# Reading a Minibinder Interface on the Pyrophosphatase PpaX

The target was PpaX, a bacterial pyrophosphatase, and the binder was a small protein of three helices and a strand. The site posed a mixed chemical problem: a greasy patch that rewards burial, bordered by charged side chains and exposed backbone that want polar partners. A binder had to satisfy both at once.

The verdicts below, like the structures, come from computed predictions of binding; nobody measured an affinity.

Target sequence: MPGFYPGFADLVKKYKESGGIICVVSHSESPQIIRDYMLNCGLSPDLIFGWELEEEQRKPNPYPILEIMRRFSLENRNILVVDDSKPGLDMARSCNIEFAGAGWSHVIPEIKDYMKANSDHYFPTVDSLERFIFST

Starting binder sequence: MSSEKKDYTAEYLRQLANWNGDYEFRRFLREKGLGDYKIRDVFYSEKYDAIVLIVRKDGEIRKVVITKNDAYDLLIRAIREGEARQNDPRYRRR

Structure prediction before any mutation:
């Protein structure tokens, strides 16, 4: 089963080429995340928090965000969480991180409405996220 | 009564399986008397045309089928809980 929506792999590559930091917080196990990124993008994320985390450390707990901030010496304003799920939204809120709803994966109207209403940004397409990140 | 009949396609059920978090599924299990089981997998099953949880307790592995109606109720509960948190002063956005 393909792991990436159209355009996302190219966005990841472009962001890394620009010097960006990519961290993954996922319900998949870390080796699978590494394989998916290598297969689709030819790179590994800078930091990965997979399913092997303790239950108390997984989304919506802010532990992954706090560790990212510590590891890369980042502040809240330096981080954008992009996620299509409720645990990702709740995680970002719990630590005052800007959240972008990955709307290209939403097909259920109630989920679209909820995520639109509760996200700081809502991107219906990968292209719209790309424009946000790179248009100045 | 015109209740909107949802077409619970594979795509919809896959989204429901993915959008809810571990918390919602564990709460569902607890309410079914399976709170001591750990979730090993969550996925849409074409065979059952439903969301399936693979759960484990010690050496026992079980399949728990979440009906389309239960999956929708899970979604609505998660939304209502999220809305309540927005109105709770302890969860106020900045």
């Amino acid at each position: 089963m393909p792991g990436f929506y159209p355009g996302f792999a190219d966005l990841v590559k472009k962001y890394k080429e620009s010097g960006g930091i990519i961290c993954v917080v996922s319900h998949s196990e870390s080796p699978q995340i590494i394989r998916d990124y290598m297969l689709n993008c030819g790179l590994s994320p800078d930091l990965i928090f997979g399913w092997e985390l303790e239950e108390e450390q997984r989304k919506p707990n802010p532990y992954p965000i706090l560790e990212i901030m510590r590891r890369f010496s980042l502040e809240n304003r330096n981080i954008l969480v992009v996620d299509d799920s409720k645990p990702g939204l709740d995680m970002a809120r719990s630590c005052n991180i800007e959240f972008a709803g990955a709307g290209w994966s939403h097909v259920i109207p109630e989920i679209k409405d909820y995520m639109k209403a509760n996200s700081d940004h809502y991107f219906p397409t990968v292209d719209s996220l790309e424009r946000f990140i790179f248009s100045t | 009564m015109s209740s909107e009949k949802k077409d619970y396609t594979a795509e919809y059920l896959r989204q429901l399986a993915n959008w809810n978090g571990d918390y919602e599924f564990r709460r569902f299990l607890r309410e079914k008397g399976l709170g001591d089981y750990k979730i090993r997998d969550v996925f849409y099953s074409e065979k059952y045309d439903a969301i399936v949880l693979i759960v484990r307790k010690d050496g026992e592995i079980r399949k728990v089928v979440i009906t389309k109606n239960d999956a929708y109720d899970l979604l609505i509960r998660a939304i209502r809980e999220g809305e309540a948190r927005q109105n709770d002063p302890r969860y106020r956005r900045r």

On the target, V107, I108, I111, Y114 and M115 formed most of the greasy surface. Around them lay the acids E55 and E110 and the bases R58, K86 and R93. The binder's helix 1 covered the greasy patch, helix 2 faced E55, R58 and K86, and helix 3 ran along I111, Y114 and N118. Each mutant below was compared with the working design, meaning the best one so far.

## Around the target's K86

The first mutant combined R14→N and A78→L. R14, on helix 1, had no steady target contact, while A78, on helix 3, packed against the target's K86. With both mutations in the sequence, affinity was predicted to be far lower, so the working design was kept. The model gave no dependable placement for either new side chain. Leucine is much bulkier than alanine and may have crowded K86, but the pairing leaves the blame unassigned.

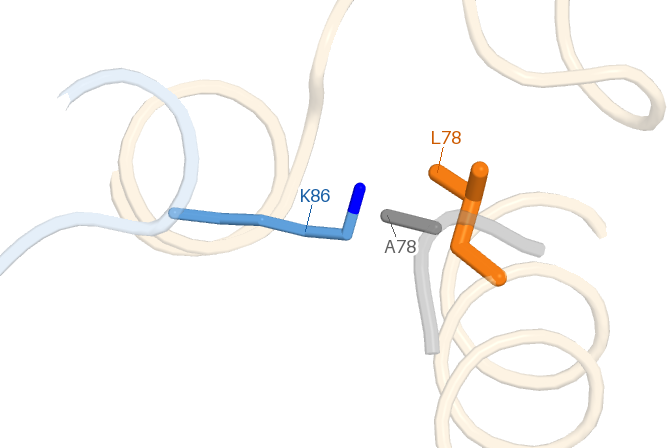
A78→L beside the target's K86, with the old side chain in gray, the new one in orange and target residues in blue. Throughout, dashed lines are the polar contacts of just the one model drawn; the text counts only contacts that most of the models share.

The next mutant carried E24→I and E83→S. E24, on helix 2, formed a salt bridge with K86; E83, on helix 3, only grazed the target's Y114. Calculations indicated that the pair strongly disfavored complex formation, and neither mutation was carried forward. No reliable new contacts could be read. Isoleucine has no charge to offer K86, which is a likely part of the problem, though E83→S was not tested separately.

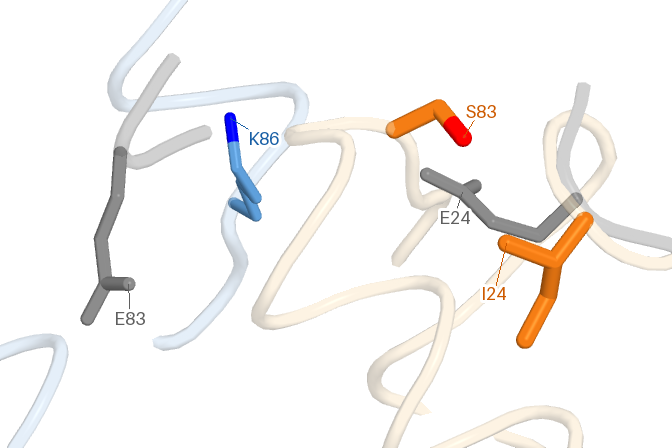
E24→I and E83→S, shown with the target's K86.

## Helix 1 over the greasy patch

Y12→R was made alone. Y12 lay on helix 1 against the target's V107, I108 and P109. The mutation was predicted to render the binder neither appreciably more nor less potent, and the working design kept its tyrosine. R12 still packed on I108 but no longer on V107 or P109. Perhaps the aromatic ring contributed little here that arginine could not replace.

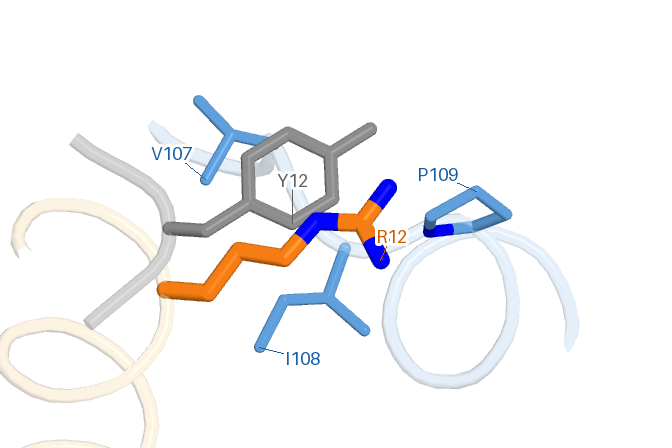
Y12→R against the target's V107, I108 and P109.

W19→Q came together with R94→H. W19, on helix 1, packed on S85, K86, I111, Y114 and M115 of the target, and its backbone hydrogen-bonded to the backbone of K86. R94, in the loop after helix 3, just brushed the target's N96. The double mutant was predicted to engage the target far less tightly than the working design, which therefore stood. Its pose was too uncertain to show new contacts. Glutamine is smaller and more polar than tryptophan, so lost greasy contact is a plausible cause.

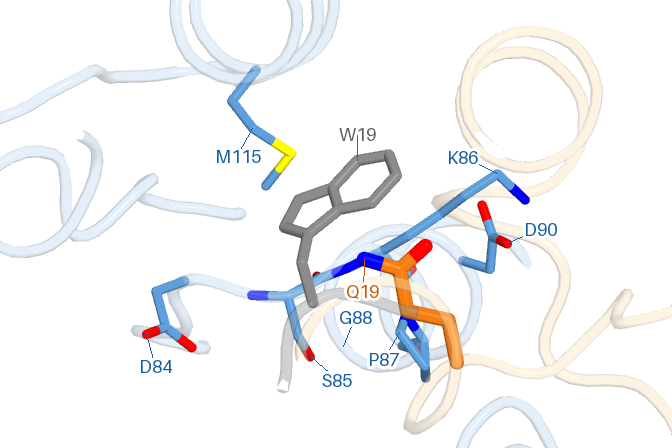
W19→Q laid onto the earlier design's pose, near the target's S85, K86 and M115.

W19→F was then paired with Q86→I. The tryptophan had the same broad set of contacts, and Q86, on helix 3, hydrogen-bonded to the target's N118. With these mutations in place, the target was predicted to be engaged worse than by the working design, which was retained. Again no trustworthy contacts emerged. Phenylalanine keeps an aromatic ring but is smaller than tryptophan, while isoleucine cannot hydrogen-bond through its side chain; either change might have hurt.

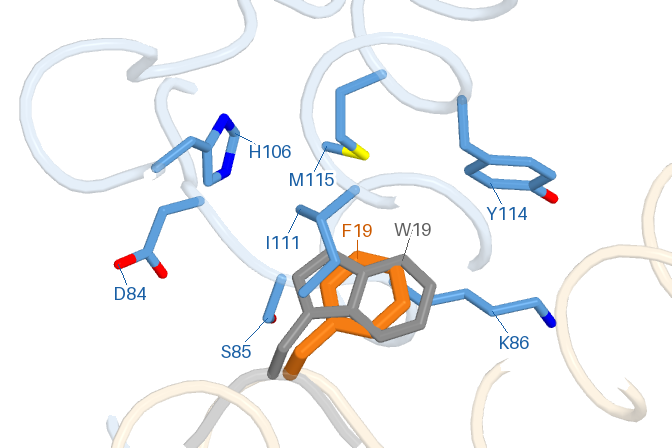
W19→F near the target's K86, I111, Y114 and M115.

## From helix 1 to strand 1

The next mutant joined Q15→E on helix 1 to D22→P on helix 2. Q15 packed on the target's H106, I108 and I111, and its side chain hydrogen-bonded to the backbone of S105, V107 and I108. D22 made a salt bridge with R58 but sat close to E55, another acid. Affinity was predicted to be higher with both mutations, and this double mutant became the working design. E15 kept the hydrogen bonds to the backbone of V107 and I108, and it packed on V107 as well as the earlier three residues. P22 packed on K59, P60 and P87. Elsewhere, N18 gained a hydrogen bond to D84 and R40 packed on W51, while Y12 lost V107. Removing D22's negative charge from beside E55 may have helped, but the two mutations were not separated.

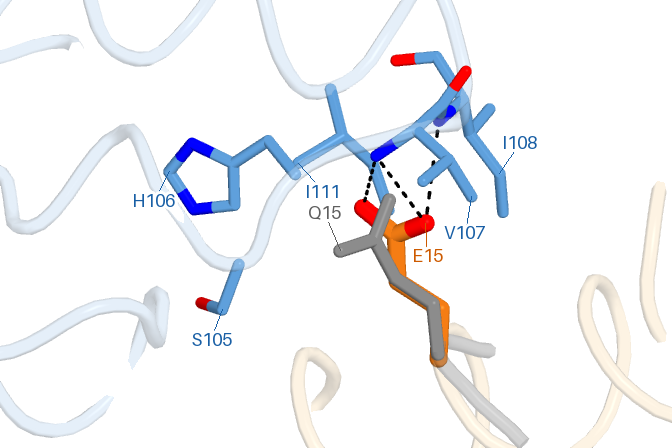
Q15→E against the target's H106, V107, I108 and I111.

R40→K and R93→K followed. R40, on strand 1, packed on the target's W51; the binder's R93, in the loop after helix 3, barely met N96. Calculations indicated that the pair was roughly neutral toward complex formation, and the working design remained unchanged. K40 made a backbone hydrogen bond to W51, though its positive charge lay close to R58. K93 had no steady contact, and P22 lost its packing on K59. Both mutations preserved positive charge, which may be why so little changed.

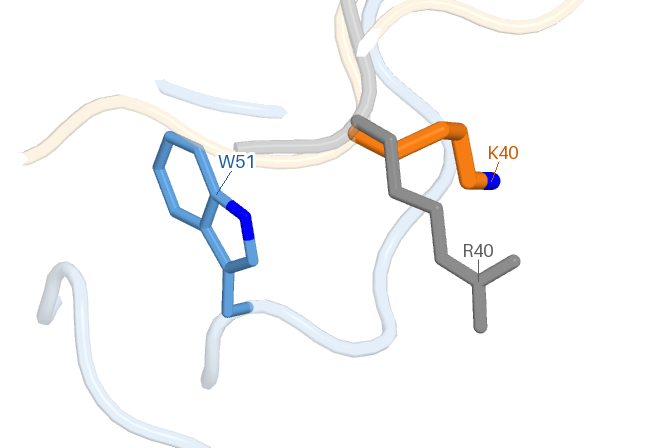
R40→K beside the target's W51.

E15→F was tested alone. E15 combined packing on H106, V107, I108 and I111 with side-chain hydrogen bonds to the backbone of V107 and I108. The mutation was predicted to render the binder far less potent, so E15 stayed. No confident arrangement was found for F15. Phenylalanine is greasy enough for the patch but cannot supply those side-chain hydrogen bonds, a likely reason for the loss.

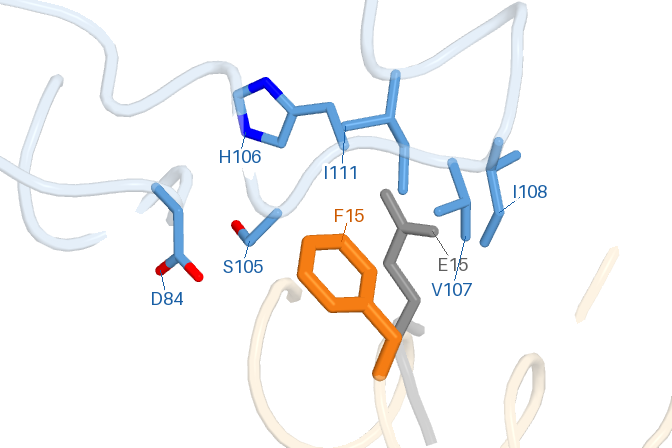
E15→F near the target's H106, V107, I108 and I111.

W19→G was next, again with R94→H. W19 still spanned S85, K86, I111, Y114 and M115, and R94 still only skimmed N96. This mutant was predicted to engage the target far less tightly than the working design, and it was set aside. The modelled pose was not reliable enough to describe. Glycine has no side chain with which to cover the greasy patch, which probably mattered, although R94→H was present too.

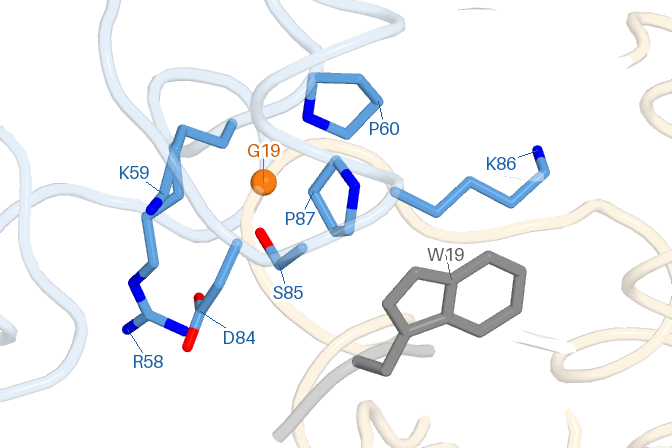
W19→G laid onto the earlier design's pose, near the target's S85, K86 and P87.

R40→L, a single mutation, returned to the strand residue packed on W51. With it in place, the target was predicted to be engaged far worse than by the working design, which kept R40. No dependable contacts were available for L40. Leucine lacks the positive charge shared by arginine and lysine, and that may be the important difference.

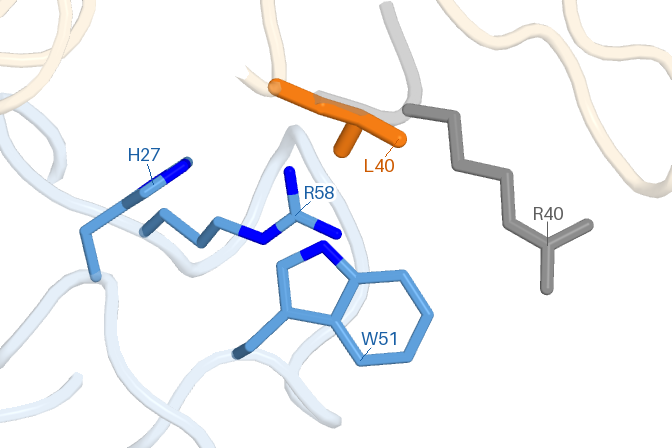
R40→L laid onto the earlier design's pose, near the target's H27, W51 and R58.

## Around I108 and E110

Y12→E was made alone in the working design, where Y12 packed on the target's I108. Once it was in the sequence, affinity was predicted to be far higher, and E12 was carried forward. E12 still packed on I108. Meanwhile P22 lost its packing on K59, and R40 no longer packed on W51, keeping a backbone hydrogen bond there instead. These contacts do not explain so large a gain.

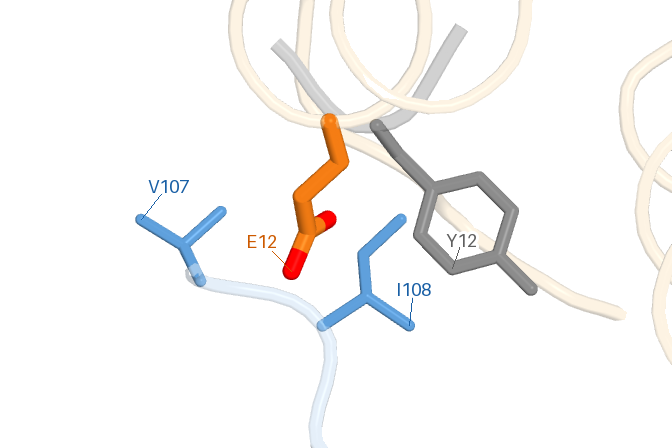
Y12→E near the target's V107 and I108.

L16→M and I79→H were combined. L16, on helix 1, packed on I108; I79, on helix 3, packed on the target's E110 and Y114. Calculations indicated that the pair disfavored complex formation, and both original residues were kept. M16 still packed on I108, but H79 kept only E110. The pose shifted, with E24 now packing on K86 and L75 on E110. Histidine is more polar than isoleucine, which may explain the lost contact with Y114, but L16→M could have contributed.

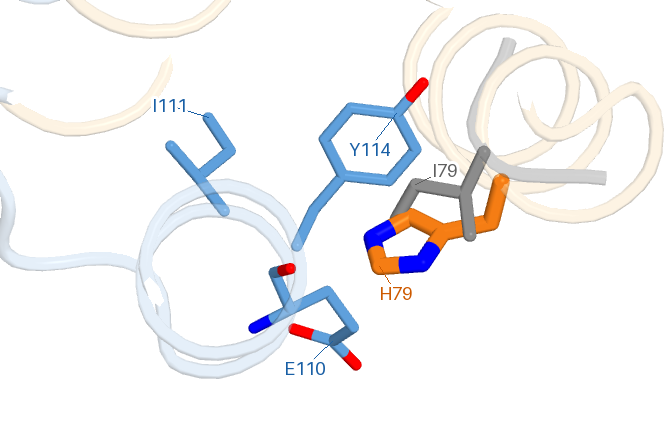
I79→H against the target's E110, I111 and Y114.

## The outer rim

K38→W, on strand 1, was paired with R93→Y in the loop after helix 3. K38 barely reached the target's E55, and the binder's R93 barely reached the target's own R93. The pair was predicted to render the binder about equally potent, and the working design was left as it was. W38 still only grazed E55, whereas Y93 packed on the target's R93. Contact this far out may simply have added little.

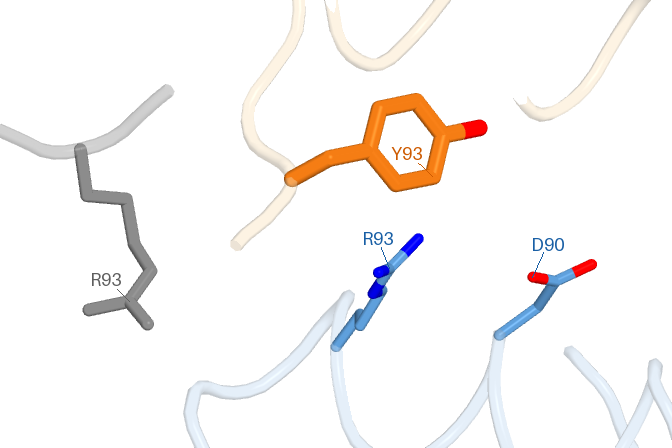
R93→Y with the old binder laid onto the new pose, near the target's D90 and R93.

P22→I and Q86→N were tried together. P22, on helix 2, packed on the target's P60, and Q86 hydrogen-bonded to N118. This mutant was predicted to engage the target about as tightly as the working design, so neither mutation was adopted. I22 packed on E55 instead of P60, while N86 hydrogen-bonded to both R93 and N118. Asparagine kept the polar character of glutamine, consistent with the small effect.

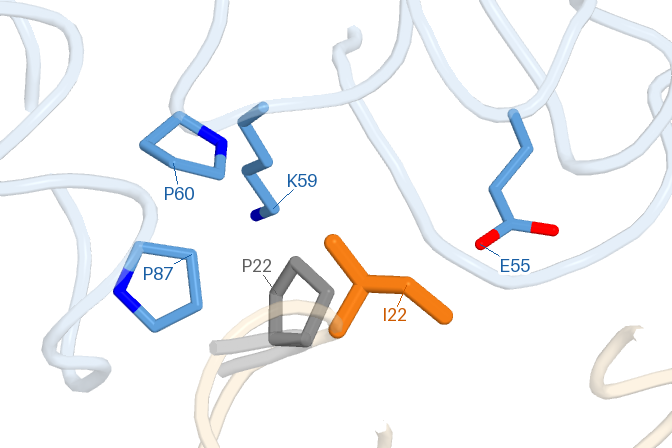
P22→I near the target's E55, K59, P60 and P87.

## The helical core of the interface

L75→P was a single mutation in helix 3, where L75 packed on the target's I111. With it in place, the target was predicted to be engaged far worse, and L75 was retained. P75 hardly met I111, and the pose shifted. K6 gained a salt bridge with E110, and I39 gained backbone hydrogen bonds to E55 and R58, but the E24 salt bridge with K86 and the R40 backbone hydrogen bond to W51 disappeared. Proline fits poorly within a helix, so it may have disturbed more than its own contact.

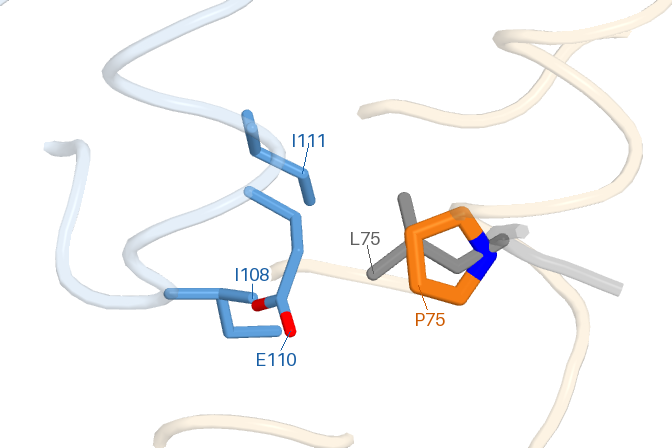
L75→P near the target's I108, E110 and I111.

E15→Y was combined with R26→Y. E15 had its packing and side-chain hydrogen bonds along H106 to I111, and R26, on helix 2, formed a salt bridge with E55. Affinity was predicted to be far lower with both mutations, and the working design stood. Y15 hydrogen-bonded to H106 and to the backbone of D84, but lost its hydrogen bonds to V107 and I108 and its packing on I108. Y26 packed on and hydrogen-bonded to E55. E24 gained packing on K86, while E11 lost V107 and R40 lost its bond to W51. Tyrosine carries no positive charge to pair with E55, one possible cost among several.

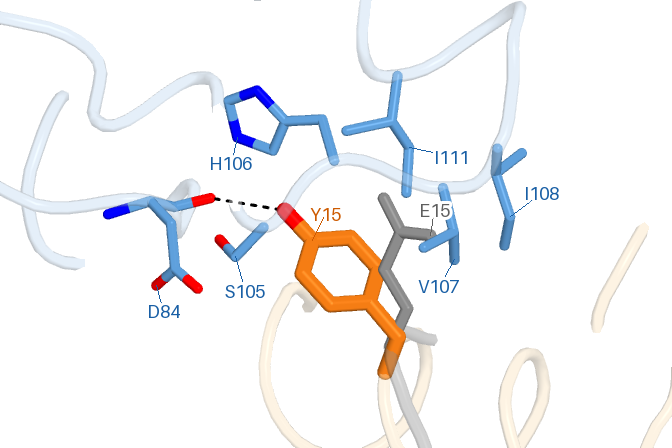
E15→Y near the target's D84, H106, V107, I108 and I111.

## The complete design

The best design overall carried Y12→E, Q15→E and D22→P, and was predicted to bind far better than the starting binder.

Final binder sequence: MSSEKKDYTAEELRELANWNGPYEFRRFLREKGLGDYKIRDVFYSEKYDAIVLIVRKDGEIRKVVITKNDAYDLLIRAIREGEARQNDPRYRRR

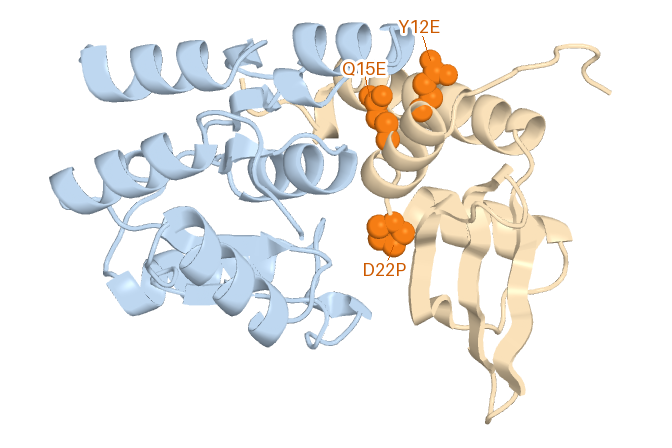
The whole final complex, with the target in pale blue, the binder in pale orange and the side chains that differ from the start as orange spheres.

## What this target wants from a binder

The predictions favored a large aromatic side chain at position 19, spread over K86, I111, Y114 and M115. Glutamine, phenylalanine and glycine all accompanied losses there, though always with a second mutation. They also favored greasy residues at 16, 75 and 79, facing I108, I111 and Y114. Proline at 75 was clearly disfavored; the case against changing 16 or 79 rests on one paired mutant.

Position 15 needed more than greasiness. Glutamate, with its side-chain hydrogen bonds to the backbone of V107 and I108, was favored over phenylalanine, and tyrosine also fared badly alongside R26→Y. Whether glutamate beats glutamine by itself remains open. At position 12, glutamate was strongly favored over tyrosine in the improved design, while arginine had been roughly neutral in the starting one. The reason is unclear.

Charge matching looked worthwhile at the edges: an acid at 24 for K86, and a base at 26 for E55, each supported only by paired mutants. At position 40, beside W51, a basic residue was favored over leucine. Position 22 tolerated proline or isoleucine, and 86 tolerated glutamine or asparagine. The outer positions 38 and 93 appeared to matter little.

The predictions therefore advise against shrinking W19, making position 15 purely greasy, breaking helix 3 with proline, or removing the positive charge at 40. Enlarging A78 beside K86 also looks risky, with the caution that R14 changed at the same time.